# Mutating a helical minibinder against MraZ

Our target is the transcriptional regulator MraZ, from Alphaproteobacteria: MRFFSSNVKNRIDAKGRVSIPAPFRKVFYREDDPTVILIPAMRDQPALDGMSMSQFERMVESLEQMAPLDEVTYALQTRLIAEARQIQIDDTGRIVLTQDLRDAAGLSGDTVLFAGLGRTFQIWSPEVYEERLPALRALAAQNFNRLQWSAAPKPDAGHANGGVA

Our starting design is a 67-residue minibinder: MTEAELKAEHDRALAEKLRRYAEAVEEAGATTEEEKQPVYKRRAREDRPLRREILRLHFAIQRVQEQ

Modelled complex:
């Protein structure tokens, strides 16, 4: 199973070094690839999107399947590729967030928050994340009926109980 | 390789990818999005080596620029 879950706060030092949470490191270890792809988050979120190299390749492949000759698809691919940064997880399980990445995400304190989102994760300022969390919870609560966990097959409306012959 | 040489190779690889998609759509005679979808899926899978090369060149250019 290769997914990122839970929210973890970790300290970031003056050089920008921060530990990848241990549960998140398992994703990279199972792929035997210590490469993290970081992209400044879309839609003016003050955060970083993080993923494995293999997940990044799958995202680019998926965009190419949609409408690769279309101008909007090309613009999306160009932004993802152009803004992606390739960062190595060191022997102690840490990455270095460069100043430009910290600036893009508004990371000015001594703590950052890793938020797992499944195939990807995000890195946030904890204060900004906590400001946004109530609105996200409200939106999710309003739209919870869109989830289908494991839909059972619909029974045939016209069927008599034939199992008792 | 120099930055200029890497950029030239990256540009050629991108142009080749777009050319392959356009030729495949034309050869299939696909005109609707429904008709194009299986063509796109096949090209995306078949072009995995080219995509990996494009990404490798992209990150190589970034490394040279960040010196």
């Amino acid at each position: 199973m290769r997914f990122f879950s839970s929210n973890v706060k970790n300290r970031i030092d003056a050089k920008g070094r921060v530990s990848i949470p241990a549960p998140f490191r398992k994703v990279f270890y199972r792929e035997d690839d210590p490469t993290v792809i970081l992209i400044p988050a879309m839609r003016d979120q003050p955060a970083l999107d993080g993923m494995s190299m293999s997940q990044f390749e799958r995202m680019v492949e998926s965009l190419e399947q949609m409408a690769p000759l279309d101008e909007v698809t090309y613009a999306l691919q160009t932004r993802l590729i152009a803004e992606a940064r390739q960062i190595q997880i060191d022997d102690t399980g840490r990455i270095v967030l460069t100043q430009d990445l910290r600036d893009a995400a508004g990371l000015s304190g001594d703590t950052v928050l890793f938020a797992g989102l499944g195939r990807t994760f995000q890195i946030w300022s904890p204060e900004v994340y906590e400001e946004r969390l109530p609105a996200l919870r409200a939106l999710a609560a309003q739209n919870f009926n869109r989830l289908q966990w494991s839909a059972a097959p619909k029974p045939d409306a016209g069927h008599a109980n034939g199992g008792v012959a | 390789m120099t930055e200029a040489e890497l950029k030239a190779e990256h540009d050629r690889a991108l142009a080749e990818k777009l050319r392959r998609y356009a030729e495949a759509v034309e050869e299939a005679g696909a005109t609707t999005e429904e008709e194009k979808q299986p063509v796109y899926k096949r090209r995306a899978r078949e072009d995995r080596p080219l995509r990996r090369e494009i990404l490798r060149l992209h990150f190589a250019i970034q490394r040279v620029q960040e010196q």

Let's walk along the site. At one end, binder Leu55, His58 and Phe59 meet a largely hydrophobic patch that includes target Ile37, Met53, Phe56 and Ile81. In the middle, binder Lys17, Arg48 and Arg51 form salt bridges with an acidic pair, target Glu61 and Glu64. At the other end, binder Tyr21 and Tyr40 rest against target Pro68.

Structures and outcomes alike are computed, not measured: each verdict comes from assessing a predicted interface. Every round mutates the best design so far, the incumbent. Residues belong to the binder unless I assign them to the target.

## Round 1: p.Tyr21Trp, p.Ala22Trp, p.Arg51Asn

Predicted binding after these three mutations is far weaker. In the incumbent, Arg51 pairs with target Glu61 and Glu64, Tyr21 hydrogen-bonds to target Glu64, and Ala22 grazes target Leu69. Asparagine lacks arginine's charge and reach, and the tryptophans need extra room. Any of that could matter, but the variant has no reliable placement for us to inspect.

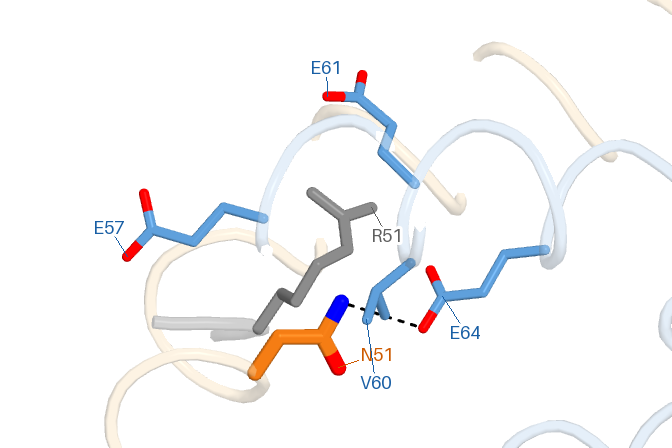
Here is p.Arg51Asn, old side chain gray and new orange, with target Glu57, Val60, Glu61 and Glu64 in blue. In every panel, a dashed line is a polar contact in that particular model; the text counts only contacts that most of the models share.

## Round 2: p.Tyr40Arg, p.Ala44Lys, p.Arg51Pro

When this set is applied, contact with the target is expected to weaken sharply, and no convincing complex emerges. We give up Tyr40's ring along target Gln65 to Pro68, and put a long lysine where little Ala44 fits. Proline removes Arg51's salt bridges and probably distorts the second helix too.

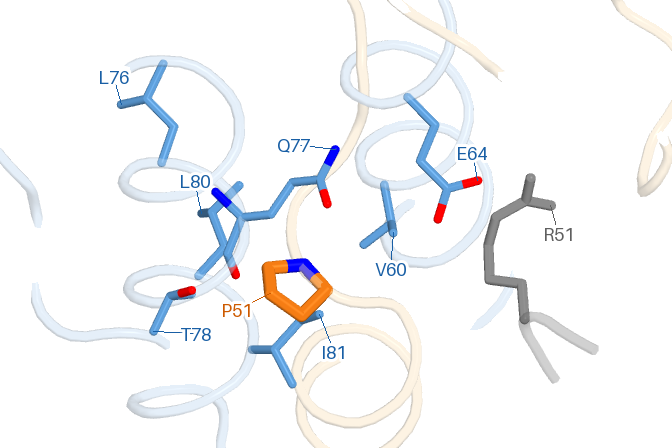
We see p.Arg51Pro laid onto the incumbent's pose, near target Val60, Glu64 and Ile81.

## Round 3: p.Lys7Gln, p.Pro38Arg, p.Glu46Leu

This combination is roughly binding-neutral in the prediction. None of these positions holds a lasting contact with MraZ, before or after, and we keep the starting design.

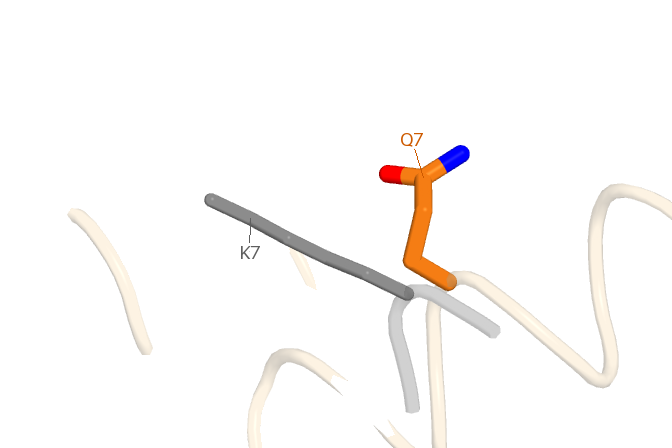
This is p.Lys7Gln, with no target residue near enough to draw.

## Round 4: p.Glu46Leu

Modelled binding after p.Glu46Leu alone is stronger, so we have a new incumbent. Position 46 stays off the interface, but elsewhere Leu18 now meets target Pro68, and Leu55 meets target Val60. Perhaps the helices settle differently. If so, the accompanying mutations in round 3 apparently mask the benefit.

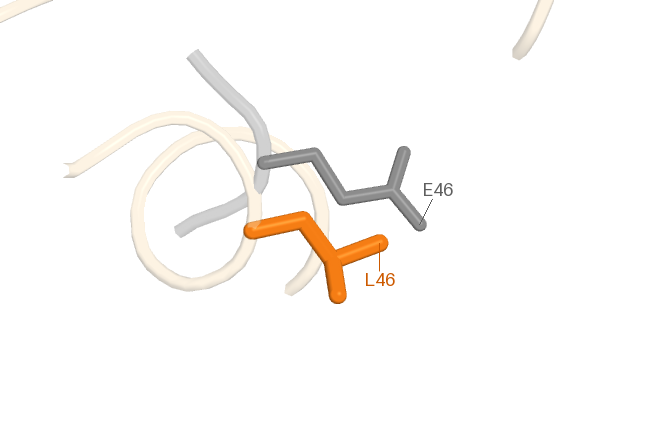
Here p.Glu46Leu appears with no target residue in range.

## Round 5: p.Lys7Gln, p.Asp11Ala, p.Glu26Val

With these mutations applied, the computed hold on MraZ weakens drastically, and the binder's placement becomes uncertain. Each removes a charge from the first helix, yet none of the original residues steadily touches the target. The contacts don't explain this one.

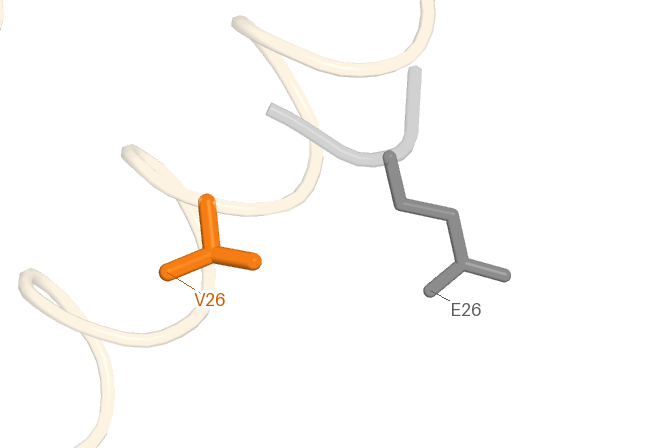
We see p.Glu26Val overlaid on the incumbent's pose, with no target residue nearby.

## Round 6: p.Lys17Leu, p.Glu33Asp, p.Arg52Lys

This trio is a large predicted loss for binding, leaving no trustworthy arrangement. Leucine cannot replace Lys17's salt bridge to target Glu64. The other mutations keep their charges but shorten Glu33, which brushes target Ala67, and Arg52, which pairs with target Glu57. The lost charge is a plausible cause, though it isn't tested alone.

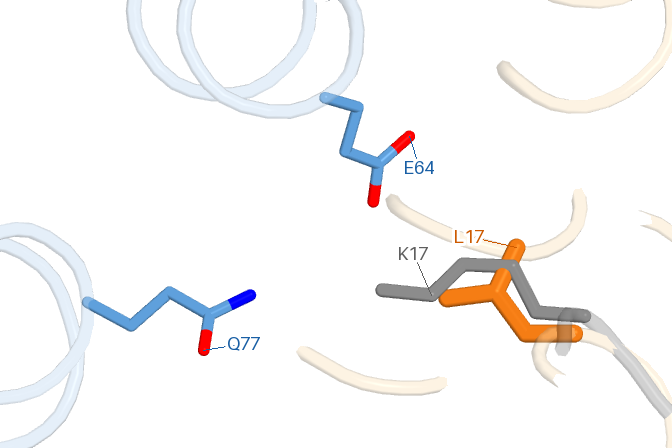
Here p.Lys17Leu is laid onto the incumbent's pose, beside target Glu64 and Gln77.

## Round 7: p.Glu26Val

Predicted binding after p.Glu26Val is about the same, and the incumbent stays. Neither side chain engages MraZ, and this mutation alone doesn't reproduce the collapse in round 5.

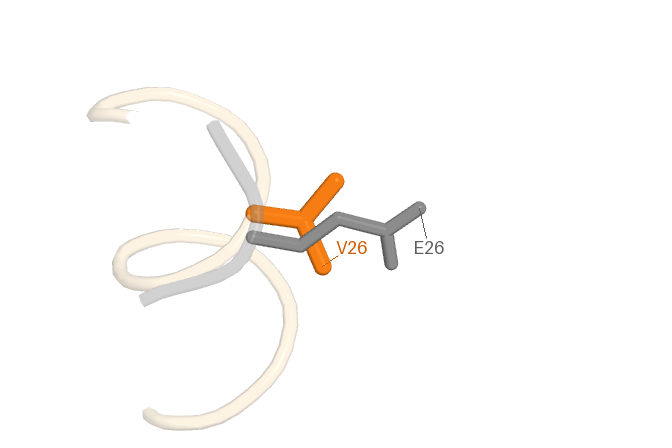
This is p.Glu26Val, too distant for any target residue to be drawn.

## Round 8: p.Asp11Ala, p.Gln37Arg, p.Lys41Arg

When we apply this set, contact is expected to weaken greatly; the binder cannot be placed with confidence. Asp11 lies off the interface, but Gln37 hydrogen-bonds to the backbone of target Gln65, and Lys41 leans on that same residue. Bulky arginines a helical turn apart may crowd this spot or repel each other.

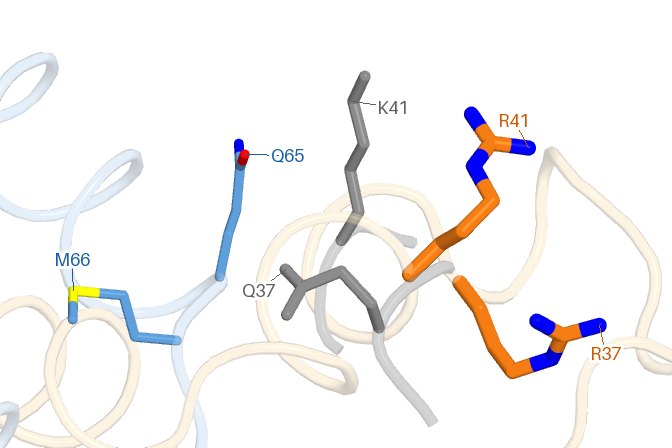
We see p.Gln37Arg and p.Lys41Arg on the incumbent's pose, with target Gln65 and Met66.

## Round 9: p.Leu18Ile, p.Ala44Tyr, p.Arg48Lys

Together these are a heavy loss for modelled binding, with no dependable complex. In the incumbent, Leu18 sits against target Pro68 and Leu69, Ala44 against target Glu64, and Arg48 pairs with target Glu61. Tyrosine may simply be too large, although the subtler swaps also alter branching and salt-bridge geometry.

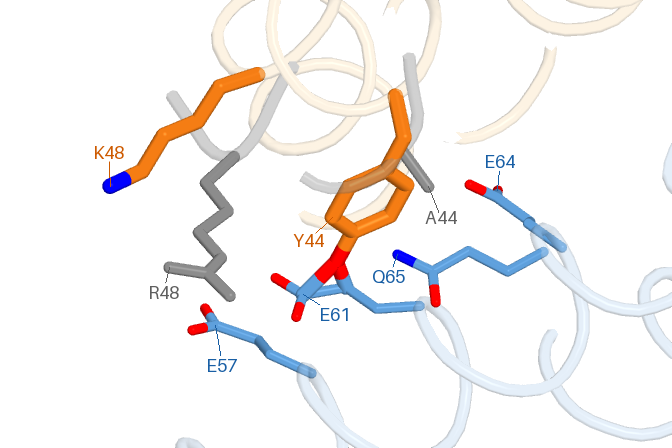
Here are p.Ala44Tyr and p.Arg48Lys, with target Glu57, Glu61, Glu64 and Gln65.

## Round 10: p.Leu18Glu, p.Gln37Arg, p.Arg63Asp

Computed binding after these mutations is much weaker. Glu18 loses leucine's packing against target Pro68 and Leu69, as we might expect for a charge facing nonpolar side chains. Arg37 drops the backbone hydrogen bond to target Gln65. And Asp63 only skims target Gln86, where arginine makes a hydrogen bond. All three losses may contribute.

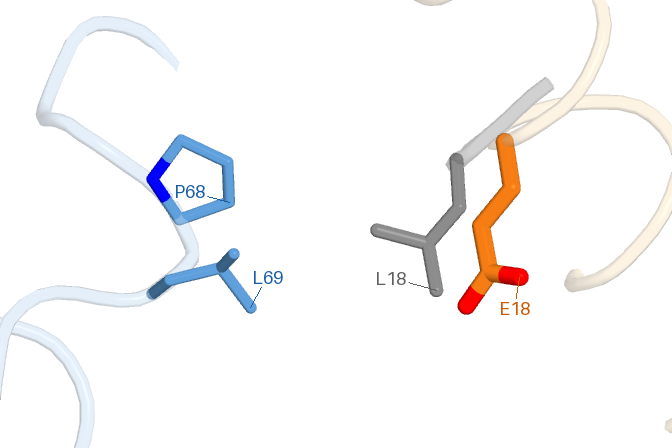
This is p.Leu18Glu beside target Pro68 and Leu69.

## Round 11: p.Asp11Ala, p.Ala13Leu, p.Glu26Val

When these are applied, contact with the target is predicted to strengthen, and we carry all three forward. None makes a persistent contact, so the interface offers no explanation. Alanine favors helices more than aspartate does, which might help. But notice that p.Asp11Ala also appears in two much poorer variants, so its company seems to matter.

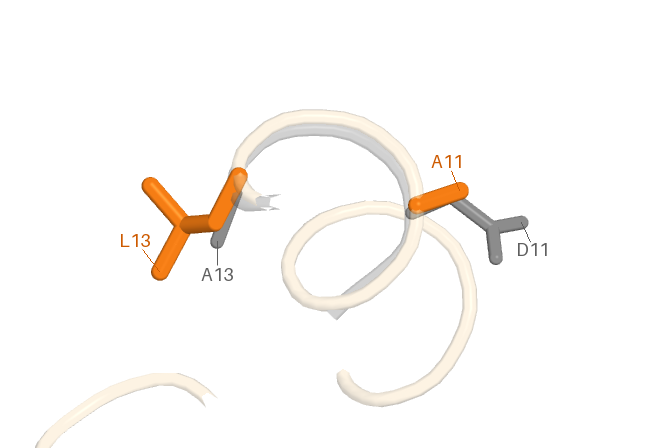
We see p.Asp11Ala and p.Ala13Leu, with no target residue close by.

## Round 12: p.Arg51Asn, p.Leu55Phe, p.His58Arg

This set is a major predicted loss for binding, and the binding geometry is left unresolved. Again we remove Arg51's charge. We also enlarge Leu55, which fits against target Phe56 and Val60, and replace His58, which rests on target Ile81 and hydrogen-bonds to its backbone. Charge pairing and packing probably suffer together.

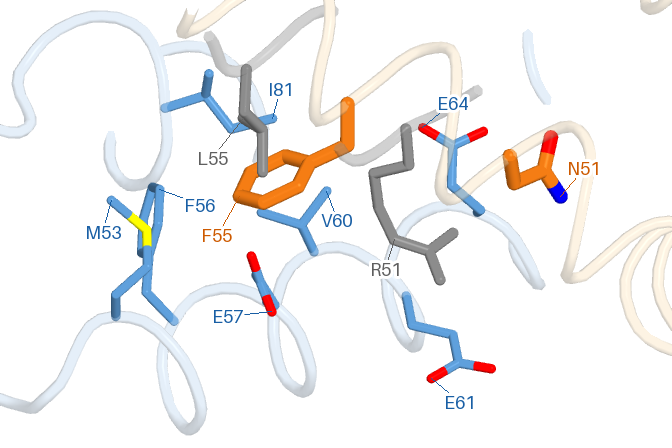
Here are p.Leu55Phe and p.Arg51Asn, with target Phe56, Val60, Glu61, Glu64 and Ile81.

## Round 13: p.Val25Leu, p.Arg43Gln, p.Asp47Asn

Modelled binding after this trio is stronger, and it becomes the incumbent. The longer Leu25 just reaches target Leu69, while positions 43 and 47 stay off the interface. Tyr21 gains packing with target Leu69, and its hydrogen bond moves from the backbone of target Glu64 to the side chain. Leu55 picks up target Glu57, although Tyr40 loses target Met66 and Ala44 loses target Glu64. This suggests a small reseating, which we can't credit to any single mutation.

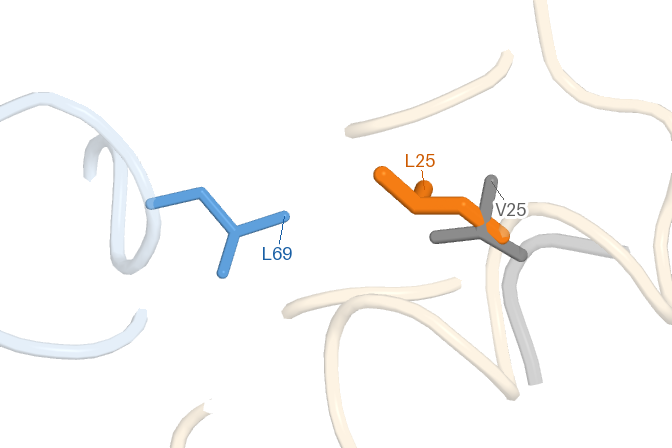
This is p.Val25Leu next to target Leu69.

## Round 14: p.Tyr21Trp, p.Lys41Arg, p.Arg51Lys

With these applied, contact is expected to weaken severely, and no credible placement remains. The swaps look conservative, but each alters a working contact: Tyr21's hydrogen bond to target Glu64, Lys41's packing against target Gln65, and Arg51's bridges to target Glu61 and Glu64. Lysine may be unable to span those acids as arginine's broad guanidinium group does.

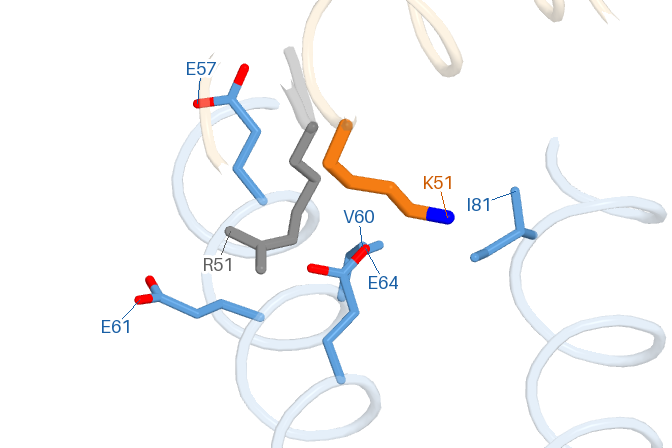
We see p.Arg51Lys among target Glu57, Val60, Glu61, Glu64 and Ile81.

## Round 15: p.Leu14Ile, p.Tyr40Trp, p.Leu55Val

This combination is a loss for computed binding. Trp40 adds target Ala67 and Leu69 to tyrosine's contacts, and Arg51 and His58 also gain packing. However, Ile14 loses a glancing touch on target Tyr74, and Val55 keeps target Phe56 while giving up target Glu57 and Ile81. The added contacts apparently don't compensate.

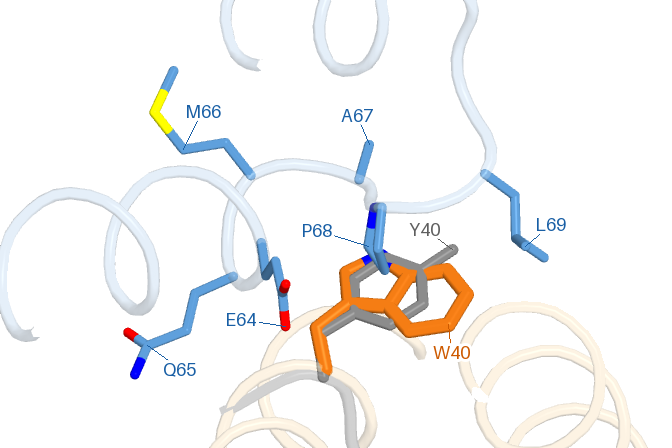
Here p.Tyr40Trp faces the target stretch from Glu64 to Leu69.

## Round 16: p.Leu55Val

Predicted binding after p.Leu55Val alone is weaker. Once more, valine retains target Phe56 but loses target Glu57 and Ile81. With the mutation isolated, we can reasonably infer that this position benefits from leucine's extra reach, and perhaps its greater preference for helices.

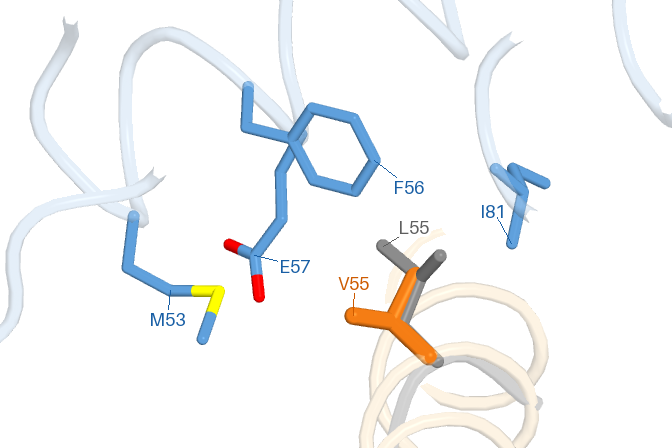
This is p.Leu55Val with target Met53, Phe56, Glu57 and Ile81.

## Round 17: p.Leu18Ala, p.Tyr21Trp, p.Val64Ala

When these are applied, modelled contact with the target weakens. Ala18 falls short of target Leu69 and Tyr74, which leucine reaches. Trp21 still lies against target Glu64 and Pro68, but loses the hydrogen bond and the packing with target Leu69. Elsewhere, Arg51 gains packing against target Glu64 as Lys17 loses it. Binder position 64 stays off the interface, so the first-helix mutations are the likelier causes.

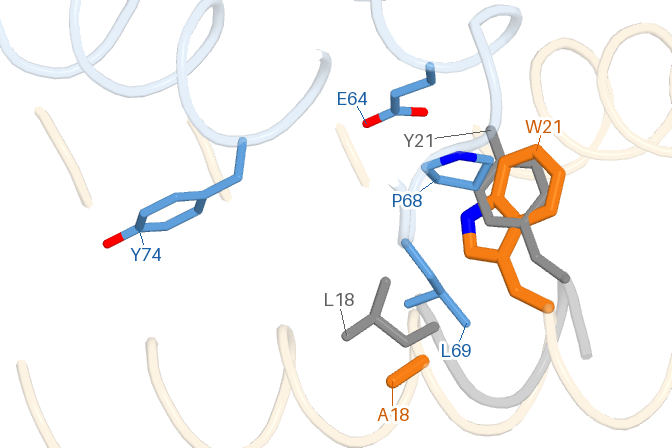
We see p.Tyr21Trp and p.Leu18Ala, with target Glu64, Pro68, Leu69 and Tyr74.

## What MraZ wants from a binder

The best design comes from round 13, and its sequence is: MTEAELKAEHARLLAEKLRRYAEALVEAGATTEEEKQPVYKRQARLNRPLRREILRLHFAIQRVQEQ

It carries p.Asp11Ala, p.Ala13Leu, p.Val25Leu, p.Glu26Val, p.Arg43Gln, p.Glu46Leu and p.Asp47Asn. Its interface is confidently modelled, and its predicted binding is far better than the starting design's.

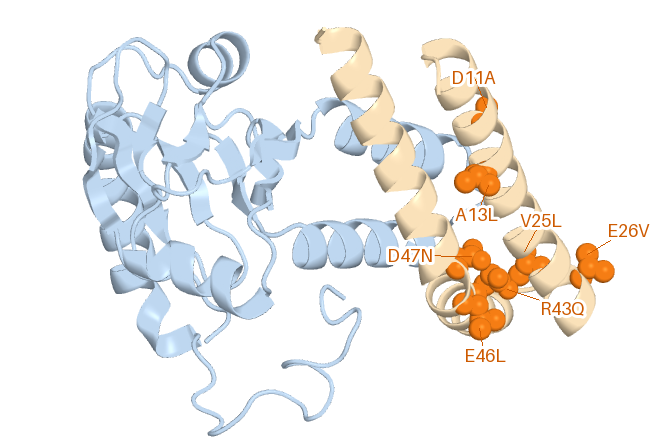
Here is the whole final complex, target pale blue and binder pale orange, with mutated side chains as orange spheres.

So what do the predictions favor? In the middle, they favor long, positive side chains: Lys17, Arg48, Arg51 and Arg52 facing target Glu57, Glu61 and Glu64. Around target Pro68 and Leu69, they favor nonpolar and aromatic packing from Leu18, Tyr21 and Tyr40, supported by hydrogen bonds from Tyr21 and Gln37.

At the hydrophobic patch, they prefer leucine to valine at position 55, alongside His58 and Phe59. Gln62, Arg63 and Glu66 add polar contacts along target Ala84 to Gln86. Phe59, Gln62 and Glu66 are never mutated, so their roles rest on the modelled structure alone.

The predictions discourage shortening the interface leucines, removing positive charges opposite the acids, and crowding Ala44. Even conservative swaps at the interface fare poorly, though most of this evidence comes from grouped mutations. The predicted gains all come from keeping the main contact residues and changing positions at or beyond the interface's edge, and even there, each combination needs checking.